# Changing a minibinder against a DUF1566 protein

The target is a DUF1566 domain-containing protein from *Aquabacterium* sp.

Target sequence: MAQGAASAPLTISADGETVIDAQAGVAWSRCVEGMHWTGKTCEGEAVLATHKEALSLAADRRKADGGDWRLPRVTALRQLASDMQALRDGGRSRFPRAPEGWYWAGSANVDSTAPVVNQYNYGNLSQGRNSENTNRMAFLHGWAVDMATGEARGDFLKRTTRLPVRLMRLLSVEKKCKQDCQRPDILRY

Starting binder sequence: QPFNPDYEFTDEDFEFMKEEYNPKEVIYLLAMMLNMMKKKGKEGSKSYKLLSRLYKKYKKKYQ

A model of the two together, with the target as the first chain:
């Protein structure tokens, strides 16, 4: 009797345009942004986007097809990289012509030590009395994952670094109607 | 890694800052960045002038 293995297969959707990870509850775009599924492969040129452009690509995709497309979080990309490495072809059949290397992630967390300014005087701050500048510059940087290794780094400059983008969306068991449906009370507070 | 005083700070970077921080935190961070740049002798730079202008504007608006 086989227990569920740690690696669930990545399956291709009926239209070929997404790769489904049912265990993680996500659907990955088959092609990176800038490329398109032809019925046989991903064709075109991958967009090398700044972080802001990557977020805009997700927003454009949501407008275009209504799915909740987003830039994946670091953990989701790391899991995908691991799952691809477990495949005999390194994930090439699931993600044809995927660029190698670093891909944007959606997290740019500013840690909880972000300043709690209780009316500090600018003069005191300008004199160097509060030189707590580490971690507080995280707003300049975004996270990315190297899809070949699974390494994650959070020190890519958001404005100037250009990386490929693979969007994902959460799988929904069932979508609720927007007009005259009663929505379940998932989290009201 | 700490703030790099040689980084060319722009209005786009400020938009990132506003997306991540409330106005009081923005004021504090601007003051910190100005202090770091002053320590490195960057008071004449474009970035310092921009940050100074933003700091004064934000402080006046949101004290």
């Amino acid at each position: 009797m086989a227990q569920g293995a740690a690696s669930a297969p990545l399956t291709i959707s009926a239209d070929g345009e997404t790769v489904i990870d049912a265990q993680a509850g996500v659907a990955w775009s088959r092609c990176v942004e800038g490329m398109h599924w032809t019925g046989k492969t991903c064709e075109g040129e991958a967009v090398l986007a700044t972080h802001k452009e990557a977020l805009s690509l997700a927003a454009d995709r949501r407008k275009a097809d209504g799915g909740d497309w987003r830039l994946p979080r670091v953990t989701a990309l790391r899991q995908l990289a691991s799952d691809m490495q477990a495949l005999r072809d390194g994930g090439r059949s699931r993600f044809p012509r995927a660029p190698e290397g670093w891909y944007w992630a959606g997290s740019a967390n500013v840690d909880s030590t972000a300043p709690v300014v209780n009316q500090y005087n600018y003069g005191n701050l300008s004199q160097g009395r509060n030189s707590e500048n580490t971690n507080r510059m995280a707003f300049l940087h975004g996270w990315a994952v190297d899809m070949a290794t699974g390494e994650a780094r959070g020190d890519f400059l958001k404005r100037t670094t250009r990386l490929p983008v693979r969007l994902m969306r959460l799988l929904s068991v069932e979508k609720k109607c927007k007009q005259d449906c009663q929505r379940p009370d998932i989290l009201r507070y | 890694q700490p703030f790099n005083p040689d980084y060319e700070f722009t209005d786009e970077d400020f938009e990132f800052m506003k997306e991540e921080y409330n106005p009081k935190e923005v004021i504090y961070l601007l003051a910190m960045m100005l202090n770091m740049m002053k320590k490195k002798g960057k008071e004449g730079s474009k970035s310092y002038k921009l940050l100074s202008r933003l700091y004064k504007k934000y402080k006046k608006k949101y004290q």

Every structure and every shift in binding described here is a computed prediction, not a laboratory measurement.

## E8→F

Q: What happens when phenylalanine replaces the glutamate at position 8, in the binder's opening loop?

A: With E8→F, computed binding goes down. In the parent sequence, E8 hydrogen bonds to target R159 through its backbone, whereas the candidate cannot be placed reliably on the target. Phenylalanine has the same backbone atoms, so that bond alone does not explain the result. The change is dropped.

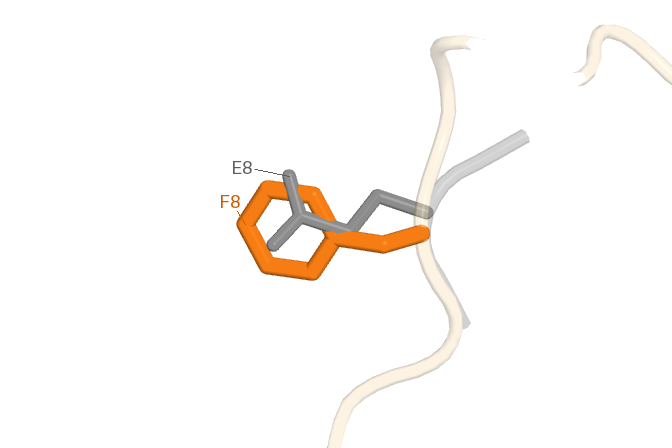
E8→F laid onto the parent's pose, with no target residue near enough to draw; close-ups show the old side chain in gray, the new one in orange and target residues in blue. These views use one predicted model apiece and draw its polar contacts as dashes; the discussion ignores those that don't recur across predictions.

## E20→Y

Q: How does the binder's first helix respond to tyrosine in place of glutamate at position 20?

A: Predicted affinity increases sharply with E20→Y. The glutamate rests against target F139, while the tyrosine touches both F139 and A138. An aromatic ring is plausibly a better neighbor for these nonpolar residues than a charged carboxylate. The pose also shifts, and binder M33 loses its contact with F139, so the effect reaches beyond one side chain. This candidate becomes the parent sequence.

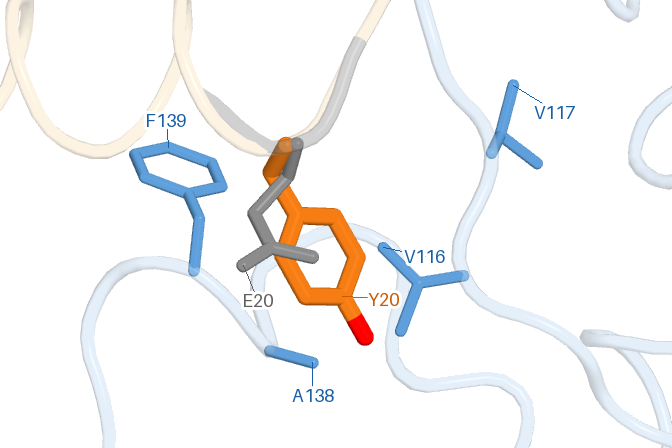
E20→Y with target V116, V117, A138 and F139, the old binder laid onto the new pose.

## E12→D/N22→V

Q: What comes of shortening an acid in the first helix while putting valine in the loop between the first two helices?

A: The modelled interface deteriorates badly with E12→D/N22→V. Binder E12 lies against target R159, whereas D12 contacts target K52 and forms a salt bridge with it. Binder N22 only grazes target Y122, and V22 has no consistent partner. Either change could be responsible, but a new salt bridge evidently does not guarantee a better design. Neither is kept.

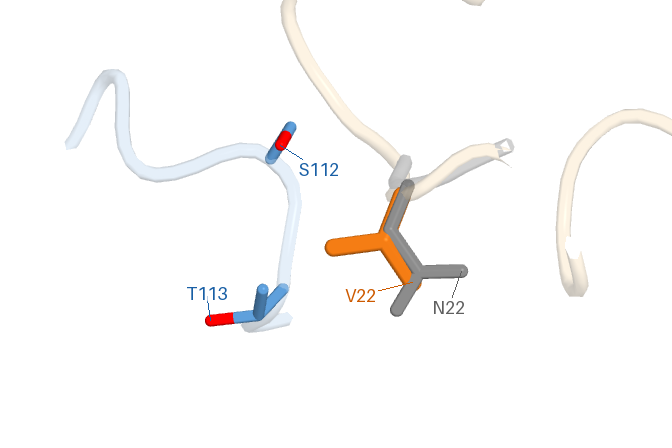
The N22→V change with target S112 and T113, the old binder laid onto the new pose.

## P2→L

Q: What does leucine do in place of the proline near the binder's N-terminus?

A: P2→L sends computed binding far down. P2 only brushes target M137, and the leucine candidate has no dependable pose. So light a contact explains little. Proline restricts the backbone, and it may help position the loop that carries binder F3 and Y7 to the target. The parent sequence keeps P2.

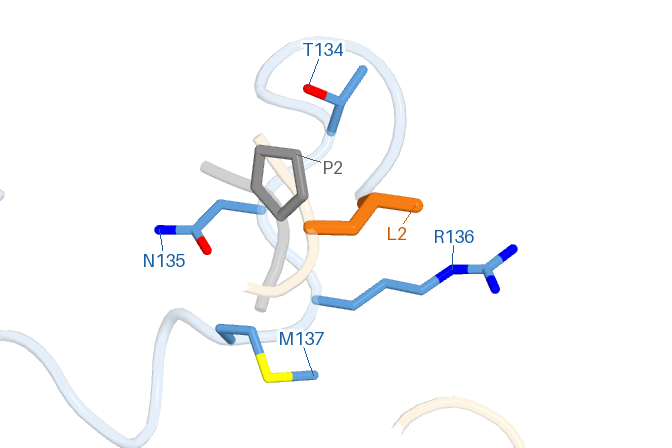
P2→L laid onto the parent's pose, beside target T134, N135, R136 and M137.

## F3→M/F16→Y

Q: How does the binder fare when one phenylalanine becomes methionine and another becomes tyrosine?

A: Predicted affinity decreases steeply for F3→M/F16→Y. In the parent sequence, F3 in the opening loop sits against target M137, and F16 in the first helix meets target F139 and K158. The candidate's placement is too uncertain to assign new contacts. Methionine trades a rigid ring for a flexible chain and tyrosine adds a hydroxyl, but this pair cannot separate their effects. The candidate is set aside.

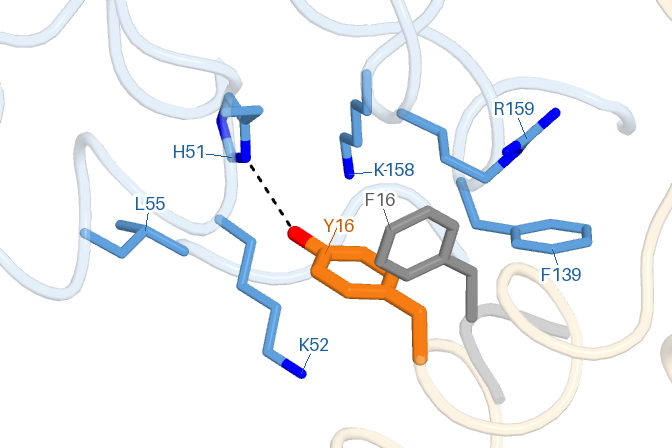
The F16→Y change with target H51, K52, L55, F139, K158 and R159.

## F9→E/E25→G

Q: What follows from a glutamate in the opening loop and a glycine in the second helix?

A: With F9→E/E25→G, the modelled interface deteriorates severely. Binder F9 leans on target F139, and binder E25 on target V117 and L125, but no convincing pose emerges once both are replaced. Glutamate would bring charge to an aromatic contact, while glycine removes a side chain and tends to loosen helices. Either could be costly, and both are discarded.

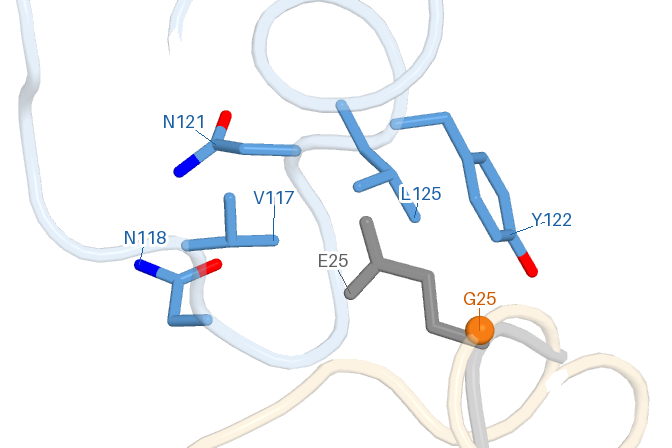
The E25→G change laid onto the parent's pose, near target V117, N118, N121, Y122 and L125.

## E8→L

Q: What is the effect of leucine at binder position 8?

A: Computed binding goes down a long way with E8→L. The parent's backbone hydrogen bond from E8 to target R159 gives way to an uncertain pose. Both phenylalanine and leucine are hydrophobic and remove a negative charge, so this loop may prefer a polar or acidic residue here, although the contacts do not show why. E8 stays.

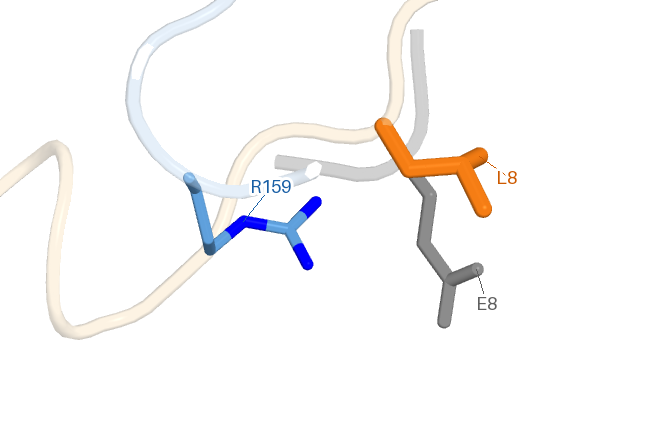
E8→L laid onto the parent's pose, with target R159.

## L29→I

Q: What happens when leucine 29, in the binder's second helix, is exchanged for its isomer?

A: L29→I brings a large decrease in predicted affinity. L29 nestles against target R136, while the isoleucine candidate finds no reliable binding position. Isoleucine is similarly hydrophobic but branches closer to the backbone, which suggests that shape matters at this spot. The parent sequence is unchanged.

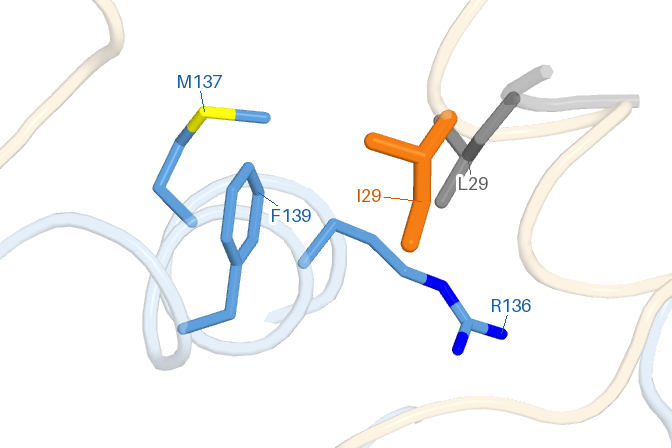
L29→I with target R136, M137 and F139.

## E25→D/L29→F

Q: How does the second helix take a shorter acid at position 25 together with a ring at 29?

A: The modelled interface deteriorates markedly under E25→D/L29→F. The parent sets E25 against target V117 and L125 and L29 against target R136, but the candidate yields no trustworthy arrangement. Aspartate has less reach than glutamate, and phenylalanine needs more room than leucine. A preference for leucine's shape would fit both replacements at 29, though the second change clouds this case. Neither carries forward.

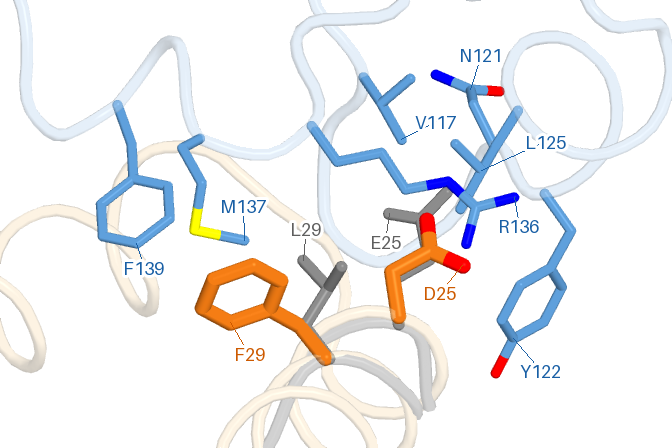
E25→D/L29→F laid onto the parent's pose, with target V117, N121, Y122, L125, R136, M137 and F139.

## Y7→R/E25→V

Q: What results from arginine in the opening loop and valine in the second helix?

A: For Y7→R/E25→V, computed binding goes down heavily. Binder Y7 covers target L140 and L157 and hydrogen bonds to R159, while binder E25 touches target V117 and L125. The candidate's pose is unresolved. Arginine would put a positive charge near target R159, and valine is a poor helix former, so both are possible causes. The pair is dropped.

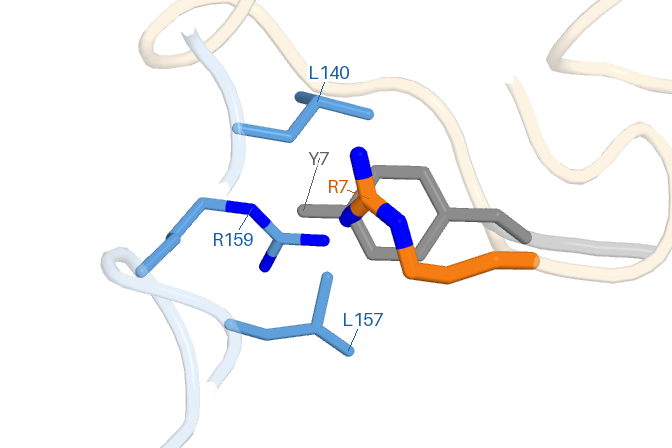
The Y7→R change laid onto the parent's pose, with target L140, L157 and R159.

## N22→S

Q: What does serine do at position 22, just before the binder's second helix?

A: Predicted affinity decreases greatly with N22→S. The asparagine makes only glancing contact with target Y122, yet the serine candidate cannot be positioned with confidence. The contacts do not account for this. Since the candidate containing V22 also fares poorly, asparagine may help shape the turn between the helices. N22 remains.

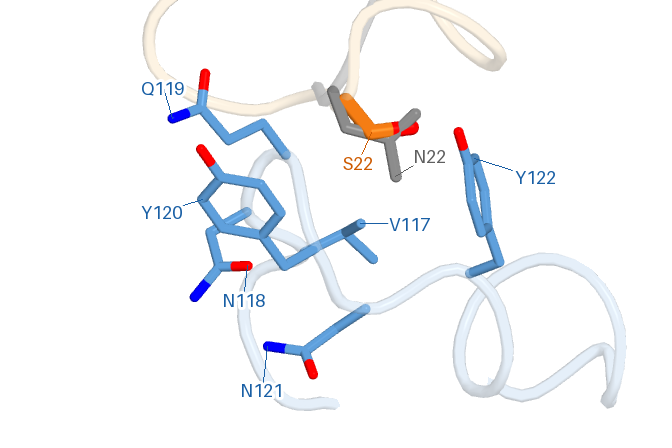
N22→S laid onto the parent's pose, beside target V117, N118, Q119, Y120, N121 and Y122.

## Y28→F

Q: What happens when Y28, in the binder's second helix, loses its hydroxyl?

A: Y28→F makes the modelled interface deteriorate drastically. In the parent sequence, Y28 both lies against target R136 and hydrogen bonds to it. The phenylalanine candidate has no well-defined pose. Because the ring is preserved, the hydroxyl probably helps hold this parent in place. Tyrosine is retained.

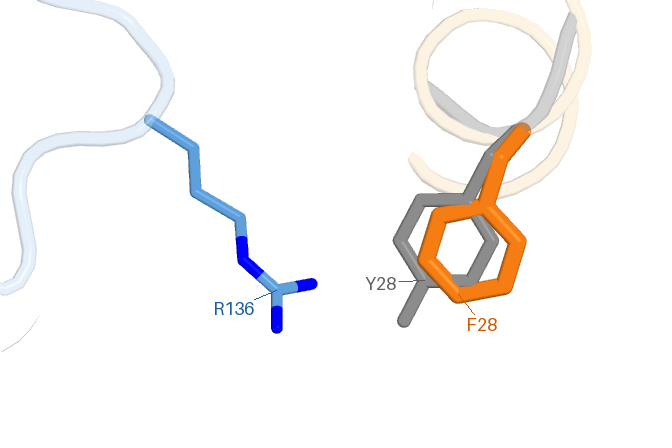
Y28→F laid onto the parent's pose, with target R136.

## F16→Y/M32→F

Q: How does tyrosine in the first helix combine with phenylalanine in the second?

A: Computed binding goes up with F16→Y/M32→F. Binder Y16 keeps the contacts that F16 makes with target F139 and K158. Binder M32 touches target R136, while F32 reaches both R136 and M137, and binder L29 gains contacts with target M137 and F139.

The broader nonpolar packing may explain the gain, though neither change is tested alone. Y16 can evidently be accommodated, which casts some suspicion on F3→M in the earlier pair. Both changes enter the parent sequence, joining Y20.

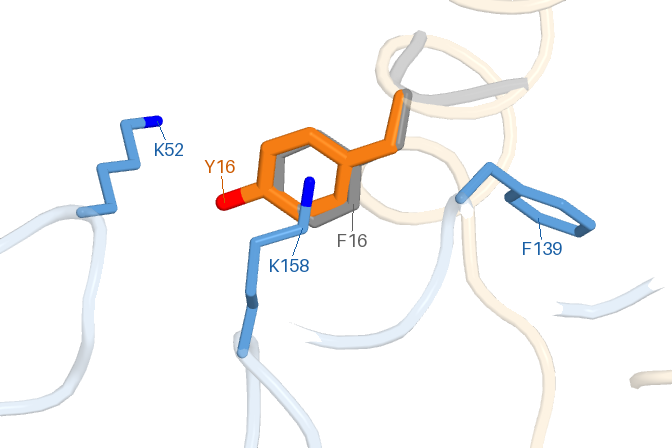
The F16→Y change with target K52, F139 and K158, the old binder laid onto the new pose.

## Q1→M

Q: What does methionine do as the binder's first residue?

A: Predicted affinity is essentially unchanged by Q1→M. Q1 skims target N135, M137, H141 and D155, whereas M1 rests on H141 and forms a backbone-to-backbone hydrogen bond with target T134. That bond needs no particular side chain, and contacts at a potentially mobile chain end may add little. The parent sequence keeps Q1.

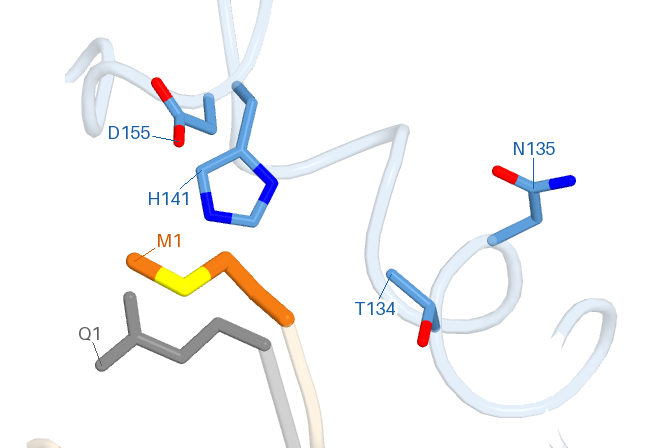
Q1→M with target T134, N135, H141 and D155.

## F32→E

Q: What happens when glutamate replaces the ring at position 32 of the binder's second helix?

A: The modelled interface improves with F32→E. The phenylalanine presses against target R136 and M137, while the glutamate gives up the M137 contact and forms a salt bridge with R136. Methionine, phenylalanine and glutamate all reach this arginine, but only glutamate complements its charge, a likely reason for the gain. The change is kept.

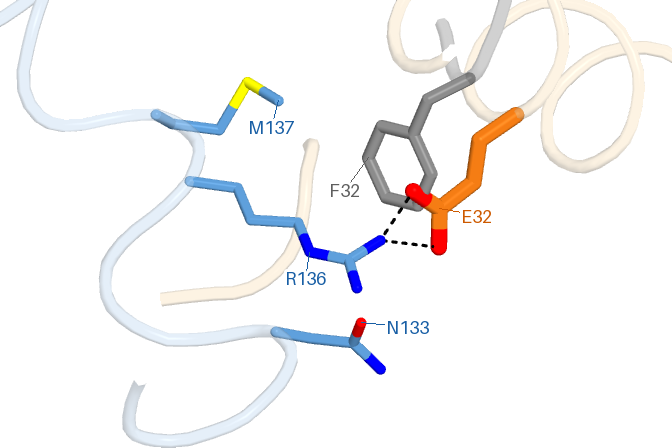
F32→E with target N133, R136 and M137.

## What this target wants from a binder

The best design carries F16→Y/E20→Y/M32→E relative to the start. Its predicted affinity is far higher, and its interface is modelled with confidence.

Final binder sequence: QPFNPDYEFTDEDFEYMKEYYNPKEVIYLLAEMLNMMKKKGKEGSKSYKLLSRLYKKYKKKYQ

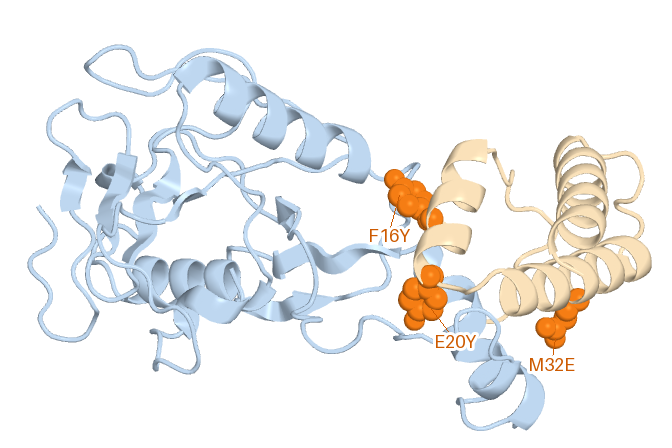
The final complex, with the target in pale blue, the binder in pale orange and the side chains that differ from the start as orange spheres.

The predictions favor aromatic and nonpolar side chains around target F139, which is met by binder F9, Y16, M17, Y20 and Y21. Tyrosine at 20 has the clearest support from a single change. Next door, target M137 is covered by binder F3, L29 and M33, with leucine preferred over isoleucine at 29.

At the target's two interface arginines, the predictions favor acids and hydrogen bonding partners. Target R136 takes a salt bridge from binder E32, and its backbone hydrogen bonds to binder Y21. Target R159 takes a salt bridge from binder D13 and hydrogen bonds from Y7, T10 and the backbone of E8. Binder Y7 also supplies a ring for target L140 and L157.

The predictions argue against hydrophobic residues at binder position 8, and for keeping P2 and N22 despite their faint contacts. They also favor tyrosine over phenylalanine at 28, although in the final pose Y28 rests on target L125 instead of R136. Replacements at binder positions 3, 7, 9, 12 and 25 fare poorly, but only ever appear in pairs, so the case for preserving each is less certain.